# Substitutions in an antibody Fv against a putative zinc ribbon protein

A phenylalanine, flanked by glycine and proline, sits in a loop beside the helices of our target, a putative zinc ribbon domain-containing protein from Pseudomonadota. Every structure and outcome here is a computed prediction, and real binding may differ.

Target sequence: MRPIMSTQHCPSCGSCGFPMQATADFAGGNPNAAFCSTCADANGALKPFDEVLALNADYLAREQRIEPAAAQAMARALLLASPVWQKQGLHH

Starting Fv: VH: QVQLQESGAGLVKPSETLSLTCGVAGGSISSYYWSWIRQPPGKGLEWIGEINRSRRTSYNPSLKSRVTISVDTSKSQFSLKLSSVTAADTAVYYCARAGESEDFKRGLGYWGQGTLVTVSS VL: DIQMTQSPSILSASVGDRVTITCRASQSILGFLAWYQQKPGKAPTLVIYDASKLQSGVPSRFSGTESGTEFTLTISSLQPDDFATYYCQQELFLTITFGQGTKLEIK

Co-folded model of the target and the binder:
């Protein structure tokens, strides 16, 4: 059960921070998934960092019209703000 | 210059649907992002939702079950429907342009003047 | 989702004061943050975009800064026209969240 009642808040992906509102946003369509379907596979396991980085950079470039090189740098900064990626010792 | 104007009924009965239209002049409605925002009298701004060029809608989670935003490119209009209204939905409703074709981080630079919608018997 | 917490709710100040209003994001928002000014009975107007960039026509006494998930709006020398309510707003992931607002009042 989610703690949010009349003022509904949706969970954010534990990898990239994406707000997960629709069933398709959750890995495997599982509303209990900690990660979104971009960052994790159907079983809820995170994809490799380089793949997640490329997918998030593509999102920023396509949907928010960020220049591709900048989109990659911004996607990296976004992901490395999350504990799940910090614990893997990823830095640049 | 892009200009935005809200229109629709200013009085809506409880349990009915609030319906507003935003007319867009001086620019293409098929570009970028269009938002609805509301403000109850004496209260803060509340984002209702948006529709973008990819046809993806995004809604405030607290309103999502009751909100539909649509666009009619032939009429240069986008619309808000909010179902099952109560007195808590009484507010000034604004339409706004979210985003910019050249610089995506431009905020809401263009706002309509706002229209008060009162929910009352 | 991304939540914005704005402080203070009310700020009392005098003409000529330096004032600072703060917003904290619940997660990284990559500088996708704007500041708005709203006067009673009027639509909000954009002051700062991209966390720190001044919108055209806005006086240079307004500035914005970013540190991690904390964002500030500063007015270096408060003028009578600046008494208004201020809102921050984020737009990462094509979603929009406003802060609760700060009413800037004459002391």
């Amino acid at each position: 059960m989610r703690p949010i009642m009349s003022t509904q808040h949706c969970p954010s992906c534990g990898s990239c921070g994406f707000p997960m509102q629709a069933t398709a946003d959750f890995a495997g369509g599982n509303p209990n998934a900690a990660f979104c379907s971009t960052c994790a596979d159907a079983n809820g396991a995170l994809k490799p960092f380089d793949e997640v980085l490329a997918l998030n950079a593509d999102y920023l470039a396509r949907e928010q019209r960020i220049e591709p090189a900048a989109a990659q740098a911004m996607a990296r900064a976004l992901l490395l703000a999350s504990p799940v990626w910090q614990k893997q010792g990823l830095h640049h | 210059q892009v200009q935005l104007q809200e229109s629709g009924a200013g009085l809506v009965k409880p349990s009915e649907t609030l319906s507003l239209t935003c007319g867009v002049a001086g620019g293409s409605i098929s570009s970028y992002y269009w938002s609805w925002i509301r403000q109850p009298p004496g209260k803060g701004l509340e984002w209702i939702g948006e529709i973008n060029r990819s046809r993806r809608t995004s809604y405030n989670p607290s309103l999502k079950s009751r909100v539909t935003i649509s666009v009619d490119t032939s009429k240069s209009q986008f619309s808000l429907k909010l179902s099952s209204v109560t007195a808590a939905d009484t507010a000034v409703y604004y339409c706004a342009r979210a985003g910019e074709s050249e610089d995506f981080k431009r905020g809401l630079g263009y706002w309509g003047q706002g229209t008060l919608v009162t929910v009352s018997s | 989702d991304i939540q914005m917490t704005q402080s203070p709710s009310i700020l009392s100040a005098s003409v000529g004061d330096r004032v600072t209003i703060t917003c904290r994001a619940s997660q990284s928002i990559l500088g996708f943050l704007a500041w708005y000014q709203q006067k009673p009975g009027k639509a909000p107007t954009l002051v700062i975009y991209d966390a720190s960039k001044l919108q055209s026509g806005v006086p240079s006494r307004f500035s914005g800064t970013e540190s991690g998930t904390e964002f500030t709006l500063t007015i270096s020398s408060l003028q009578p026209d600046d008494f208004a309510t201020y809102y921050c707003q984020q737009e990462l992931f094509l979603t929009i969240t406003f802060g609760q607002g700060t009413k800037l009042e004459i002391k």

HC and LC mark the binder's heavy and light chains, each numbered sequentially. At the start, LC Asp1 and Gln27 hydrogen-bond to the target's N-terminal loops, CDR-L1 lies against target Ile66, Met74 and Leu78, and CDR-L3 reaches from that phenylalanine, Phe18, to Gln64. CDR-H3 meets target Gln64 and Ile66.

1. After HC R56K, HC S58K and LC F93L, predicted binding deteriorates sharply. Neither CDR-H2 residue has a steady contact beforehand, whereas LC Phe93 in CDR-L3 rests against target Gly17, Phe18, Pro19, Tyr59 and Leu78. The variant cannot be placed reliably. Leucine may be too small for this broad patch, though the trial does not isolate it.

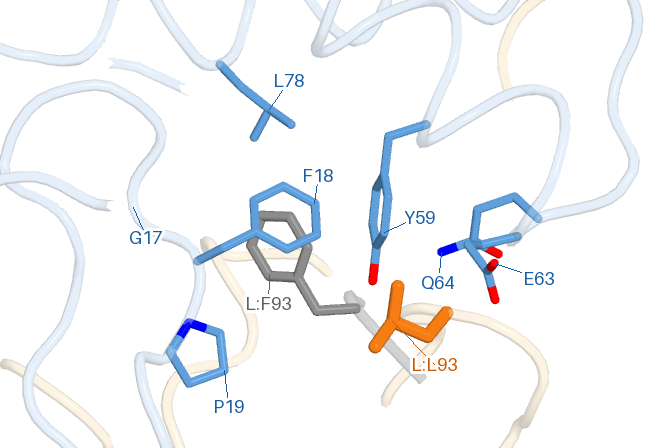
LC F93L near target Phe18, Pro19 and Tyr59, with the old side chain gray, the new one orange and target residues blue. Here and below, any dashes link polar atoms that lie close in one sampled model; the discussion ignores those that don't recur across predictions.

2. For LC L94A, the computed verdict is inconsequential, and the start remains the running best. The CDR-L3 leucine leans on target Glu63 and Gln64; alanine instead makes a backbone hydrogen bond to Gln64. New contacts elsewhere, including a salt bridge from LC Glu91 to target Arg65, may offset the lost packing.

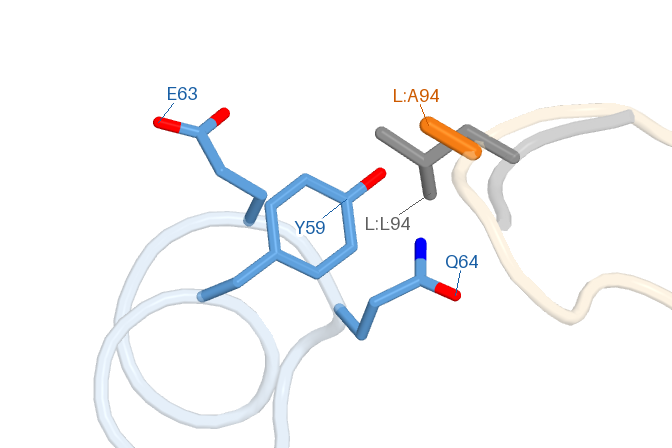
LC L94A beside target Tyr59, Glu63 and Gln64.

3. Versus the running best, the variant with HC S31D, HC A98T and LC G31I is predicted to bind better, and all three are carried forward. Neither HC position has a steady contact before or after. In CDR-L1, isoleucine reaches target Met74, which glycine does not, while LC Phe32 loses its contact there. Nonpolar packing against methionine is a plausible cause, but no single substitution can be credited.

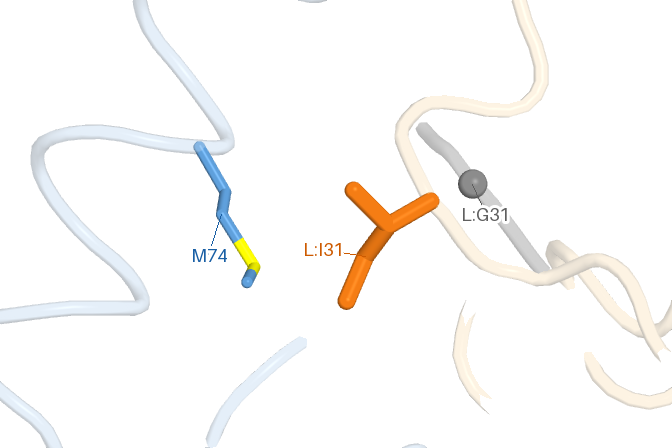
LC G31I beside target Met74.

4. Put simply, HC R56Q is expected to leave the binder sticking about as before, and it is not kept. In the running best, this CDR-H2 arginine forms a salt bridge with target Glu63 but also lies near the positive Arg62. Glutamine engages neither, so losing an attraction and a repulsion together may cancel out.

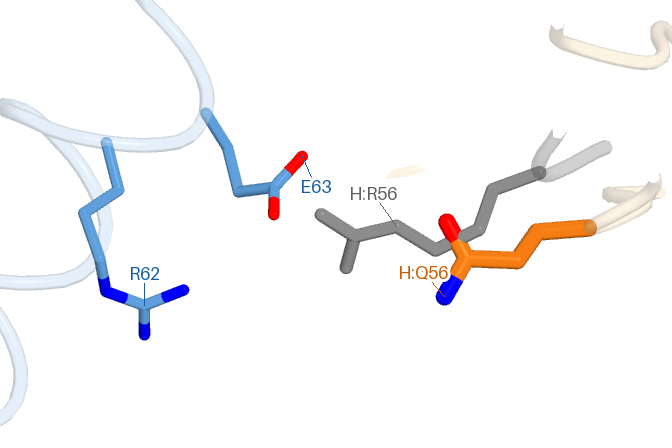
HC R56Q with target Arg62 and Glu63.

5. With LC L94G, the modelled interface binds much the same, so leucine stays. Its packing against target Glu63 and Gln64 gives way to glancing contact with Tyr59 and Gln64. Together with the alanine trial, this suggests that the side chain adds little despite touching the target.

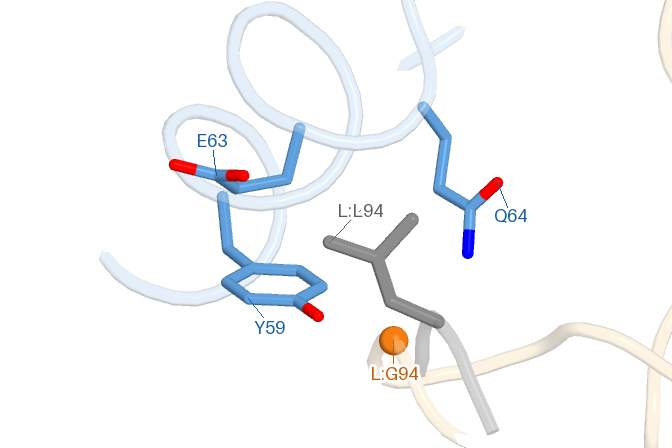
LC L94G near target Tyr59, Glu63 and Gln64.

6. After HC F104D, HC R106L and LC I31D, predicted binding falls steeply. In CDR-H3, Phe104 lies against target Gln64 and Arg65, whereas aspartate only grazes Ile66; HC Arg106 brushes the same stretch, and leucine has no steady contact. LC Asp31 hardly reaches target Met74. Replacing nonpolar packing with short, charged groups is probably costly, but each substitution's share is unknown.

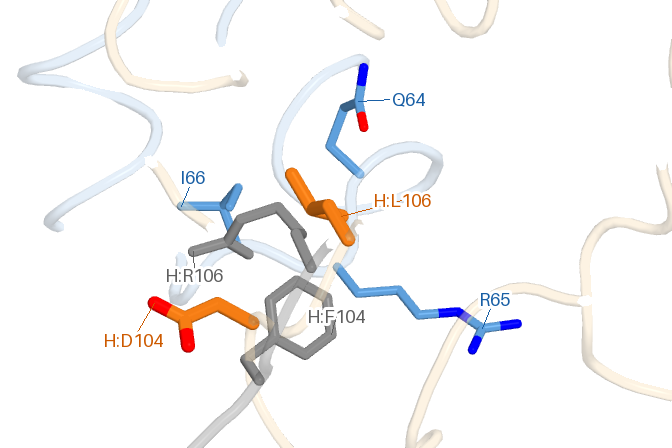
HC F104D and R106L by target Gln64, Arg65 and Ile66.

7. For HC Y33R, LC F93Y and LC L94F, the computed verdict is strongly detrimental. The binder adopts a different pose: LC Phe94 takes over target Gly17, Phe18, Pro19 and Leu78, while LC Tyr93 sits against Ala81. In CDR-H1, arginine rests on target Gln64, where tyrosine had skimmed Glu63. The adjacent CDR-L3 rings may be competing for one patch.

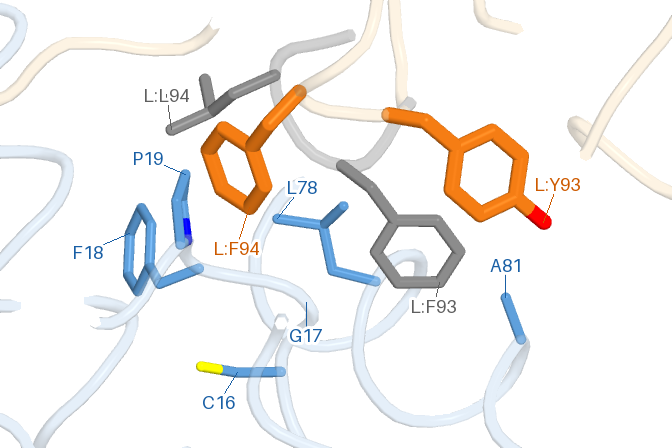
LC F93Y and L94F near target Phe18, Leu78 and Ala81, with the old binder laid onto the new pose.

8. Versus the running best, the combination of HC N52T, HC S101T and LC L30S is predicted to bind far worse. The pose changes. LC Leu30 in CDR-L1 covers target Met74 and Leu78, but serine merely brushes Ala77. HC position 52 still lacks a steady contact, and HC Thr101 gains only a faint one with target Arg65. Lost hydrophobic cover on the helix is the likeliest cause, though it is not tested alone.

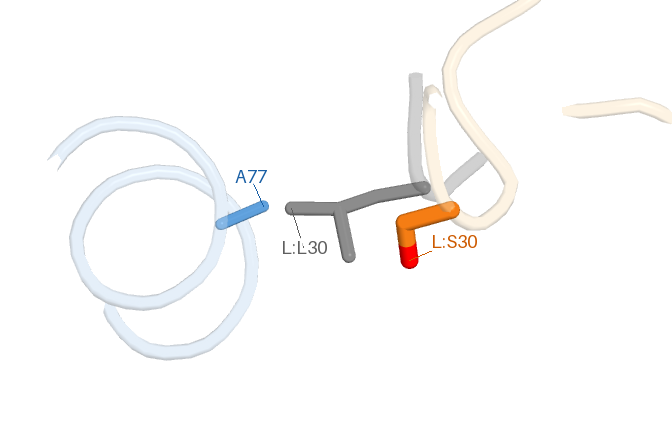
LC L30S near target Ala77, with the old binder laid onto the new pose.

9. LC F93H, put simply, is expected to make the binder stick far less tightly. Phenylalanine spans target Cys16 through Pro19, Tyr59 and Leu78; with histidine, no dependable pose emerges. A smaller, more polar ring apparently serves this largely nonpolar patch poorly.

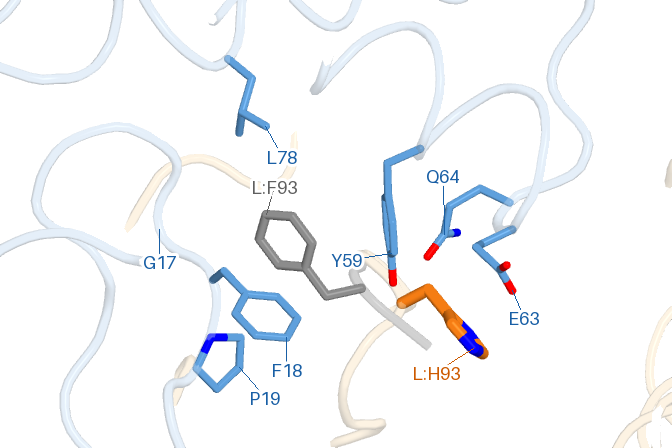
LC F93H near target Phe18, Tyr59 and Leu78, with the variant laid onto the earlier design's pose.

10. With LC L92H, the modelled interface binds far worse. This CDR-L3 leucine only skims target Leu60, Gln64 and Leu78, yet the variant has no trustworthy placement. Such light contacts do not explain the loss; leucine may help shape the loop.

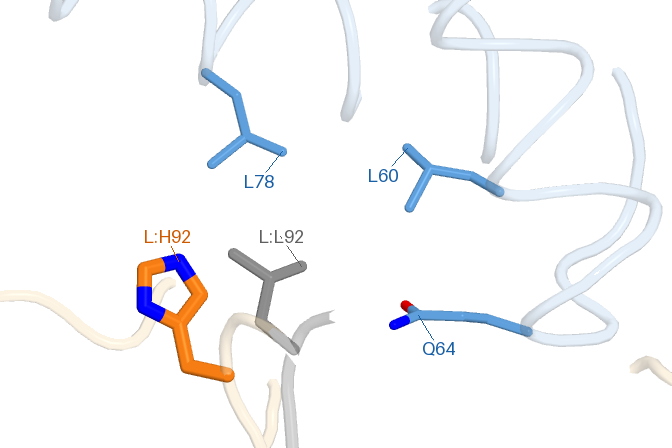
LC L92H beside target Leu60, Gln64 and Leu78.

11. After LC F32Y, predicted binding deteriorates greatly. The CDR-L1 phenylalanine presses against target Gln64 and Ile66, and the variant's pose is uncertain. Tyrosine adds only a hydroxyl, which may lack room or a hydrogen-bond partner here.

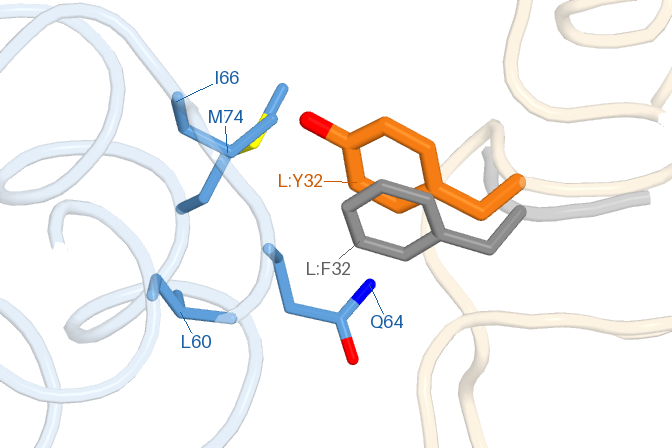
LC F32Y near target Leu60, Gln64, Ile66 and Met74, with the variant laid onto the earlier design's pose.

12. For HC R56K, HC F104E and LC L92N, the computed verdict is severely detrimental. Beforehand, HC Arg56 pairs with target Glu63, HC Phe104 lies on Gln64 and Arg65, and LC Leu92 lightly touches the helices. The variant cannot be positioned with confidence. Lysine preserves the charge, so suspicion falls on the two nonpolar residues turned polar.

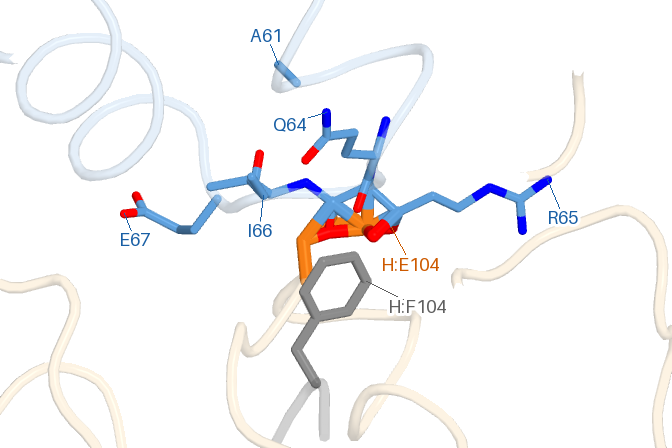
HC F104E near target Gln64, Arg65, Ile66 and Glu67.

13. Versus the running best, LC E91T is predicted to bind worse. This CDR-L3 position keeps its backbone hydrogen bond to target Gln64. Some contacts form elsewhere, but LC Phe93 stops packing against target Tyr59, LC Gln27 against Gly17, and LC Gln3 against His9. Threonine branches next to the backbone and may nudge the loop.

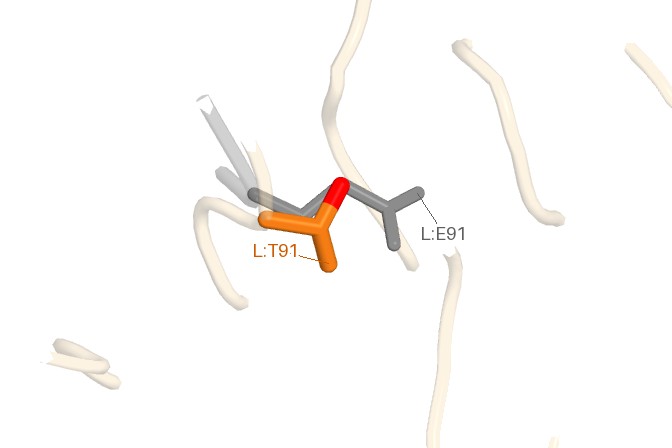
LC E91T, with no target residue close enough to draw.

14. Put simply, LC F93W is expected to make the binder stick more tightly, and the variant becomes the running best. Tryptophan keeps phenylalanine's packing partners: target Cys16 through Pro19, Tyr59 and Leu78. The backbone hydrogen bond to target Tyr59 passes to LC Leu92, which also bonds to Gln64, and LC Phe32 regains target Met74. The larger ring probably fills the patch more completely.

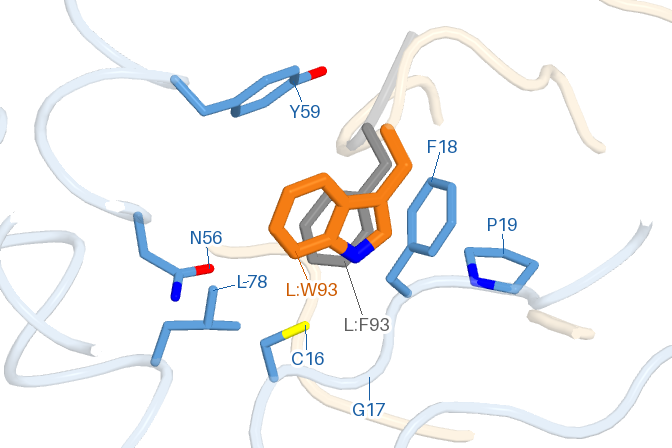
LC F93W among target Cys16, Phe18, Pro19, Tyr59 and Leu78.

15. With HC R106L, the modelled interface binds far worse. In the running best, this CDR-H3 arginine hydrogen-bonds to the backbone of target Gln64; leucine scarcely reaches that residue. A long, positive hydrogen-bond donor likely suits the exposed carbonyls at this helix end, and leucine's side chain offers no equivalent.

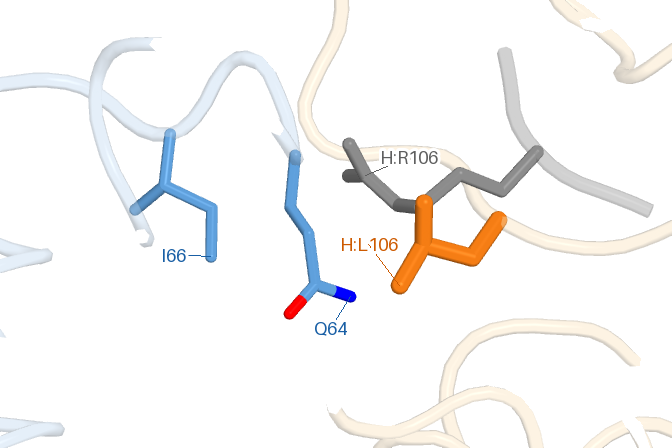
HC R106L beside target Gln64 and Ile66.

16. After HC R53E, LC L30I and LC L92F, predicted binding drops sharply. The CDR-H2 glutamate removes a like-charge approach to target Arg65 but forms no steady contact. LC Ile30 retains target Leu60 and Met74 while losing Leu78. LC Phe92 lies against target Leu60 and Leu78, without leucine's backbone bonds to Tyr59 and Gln64. The LC losses may outweigh any electrostatic relief.

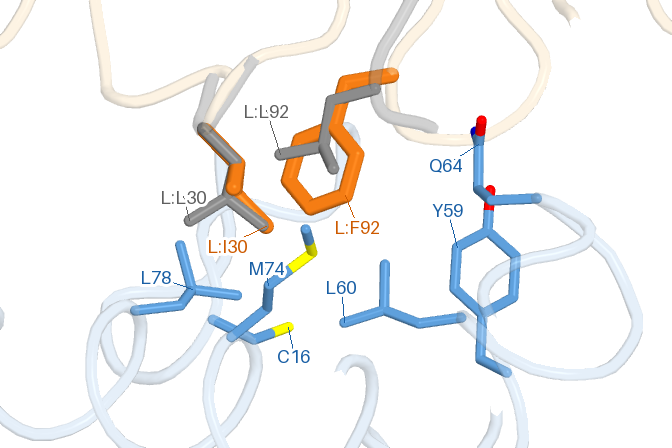
LC L92F and L30I near target Tyr59, Leu60, Met74 and Leu78.

17. For LC E91S, the computed verdict is inconsequential, and glutamate stays. The backbone bond to target Gln64 persists, although LC Phe32 loses target Met74. The charge seems dispensable, which fits a shape problem for threonine, though that trial had a different residue at LC position 93.

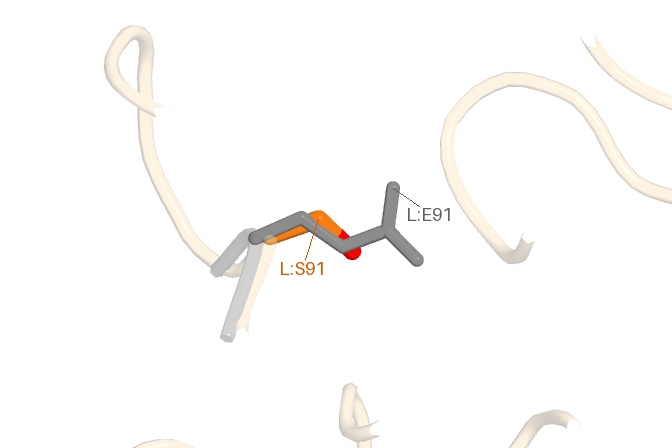
LC E91S, with no target residue near enough to show.

The overall best design comes from trial 14. It carries HC S31D, HC A98T, LC G31I and LC F93W, has a confidently modelled interface, and is predicted to bind far better than the start.

Final Fv: VH: QVQLQESGAGLVKPSETLSLTCGVAGGSISDYYWSWIRQPPGKGLEWIGEINRSRRTSYNPSLKSRVTISVDTSKSQFSLKLSSVTAADTAVYYCARTGESEDFKRGLGYWGQGTLVTVSS VL: DIQMTQSPSILSASVGDRVTITCRASQSILIFLAWYQQKPGKAPTLVIYDASKLQSGVPSRFSGTESGTEFTLTISSLQPDDFATYYCQQELWLTITFGQGTKLEIK

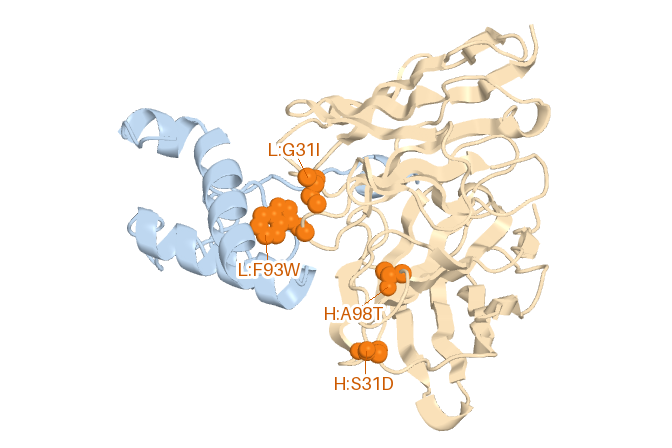
The whole final complex, with the target pale blue, the binder pale orange and side chains that differ from the start as orange spheres.

The predictions favor a large, mostly nonpolar aromatic at LC 93, ideally tryptophan, against target Phe18, Pro19, Tyr59 and Leu78. They also favor hydrophobic cover over target Leu60, Ile66, Met74 and Leu78 from LC Leu30, Ile31 and Phe32, although positions 30 and 31 are tested only in combinations. Around target Gln64 and Arg65, they favor leucine at LC 92, arginine at HC 106 and, less certainly, phenylalanine at HC 104.

Small residues at LC 94, serine at LC 91 and glutamine at HC 56 appear tolerated. The predictions argue against histidine at LC 92 or 93, tyrosine at LC 32, threonine at LC 91, leucine at HC 106, and combinations that put polar or charged groups in place of the nonpolar side chains carrying the interface.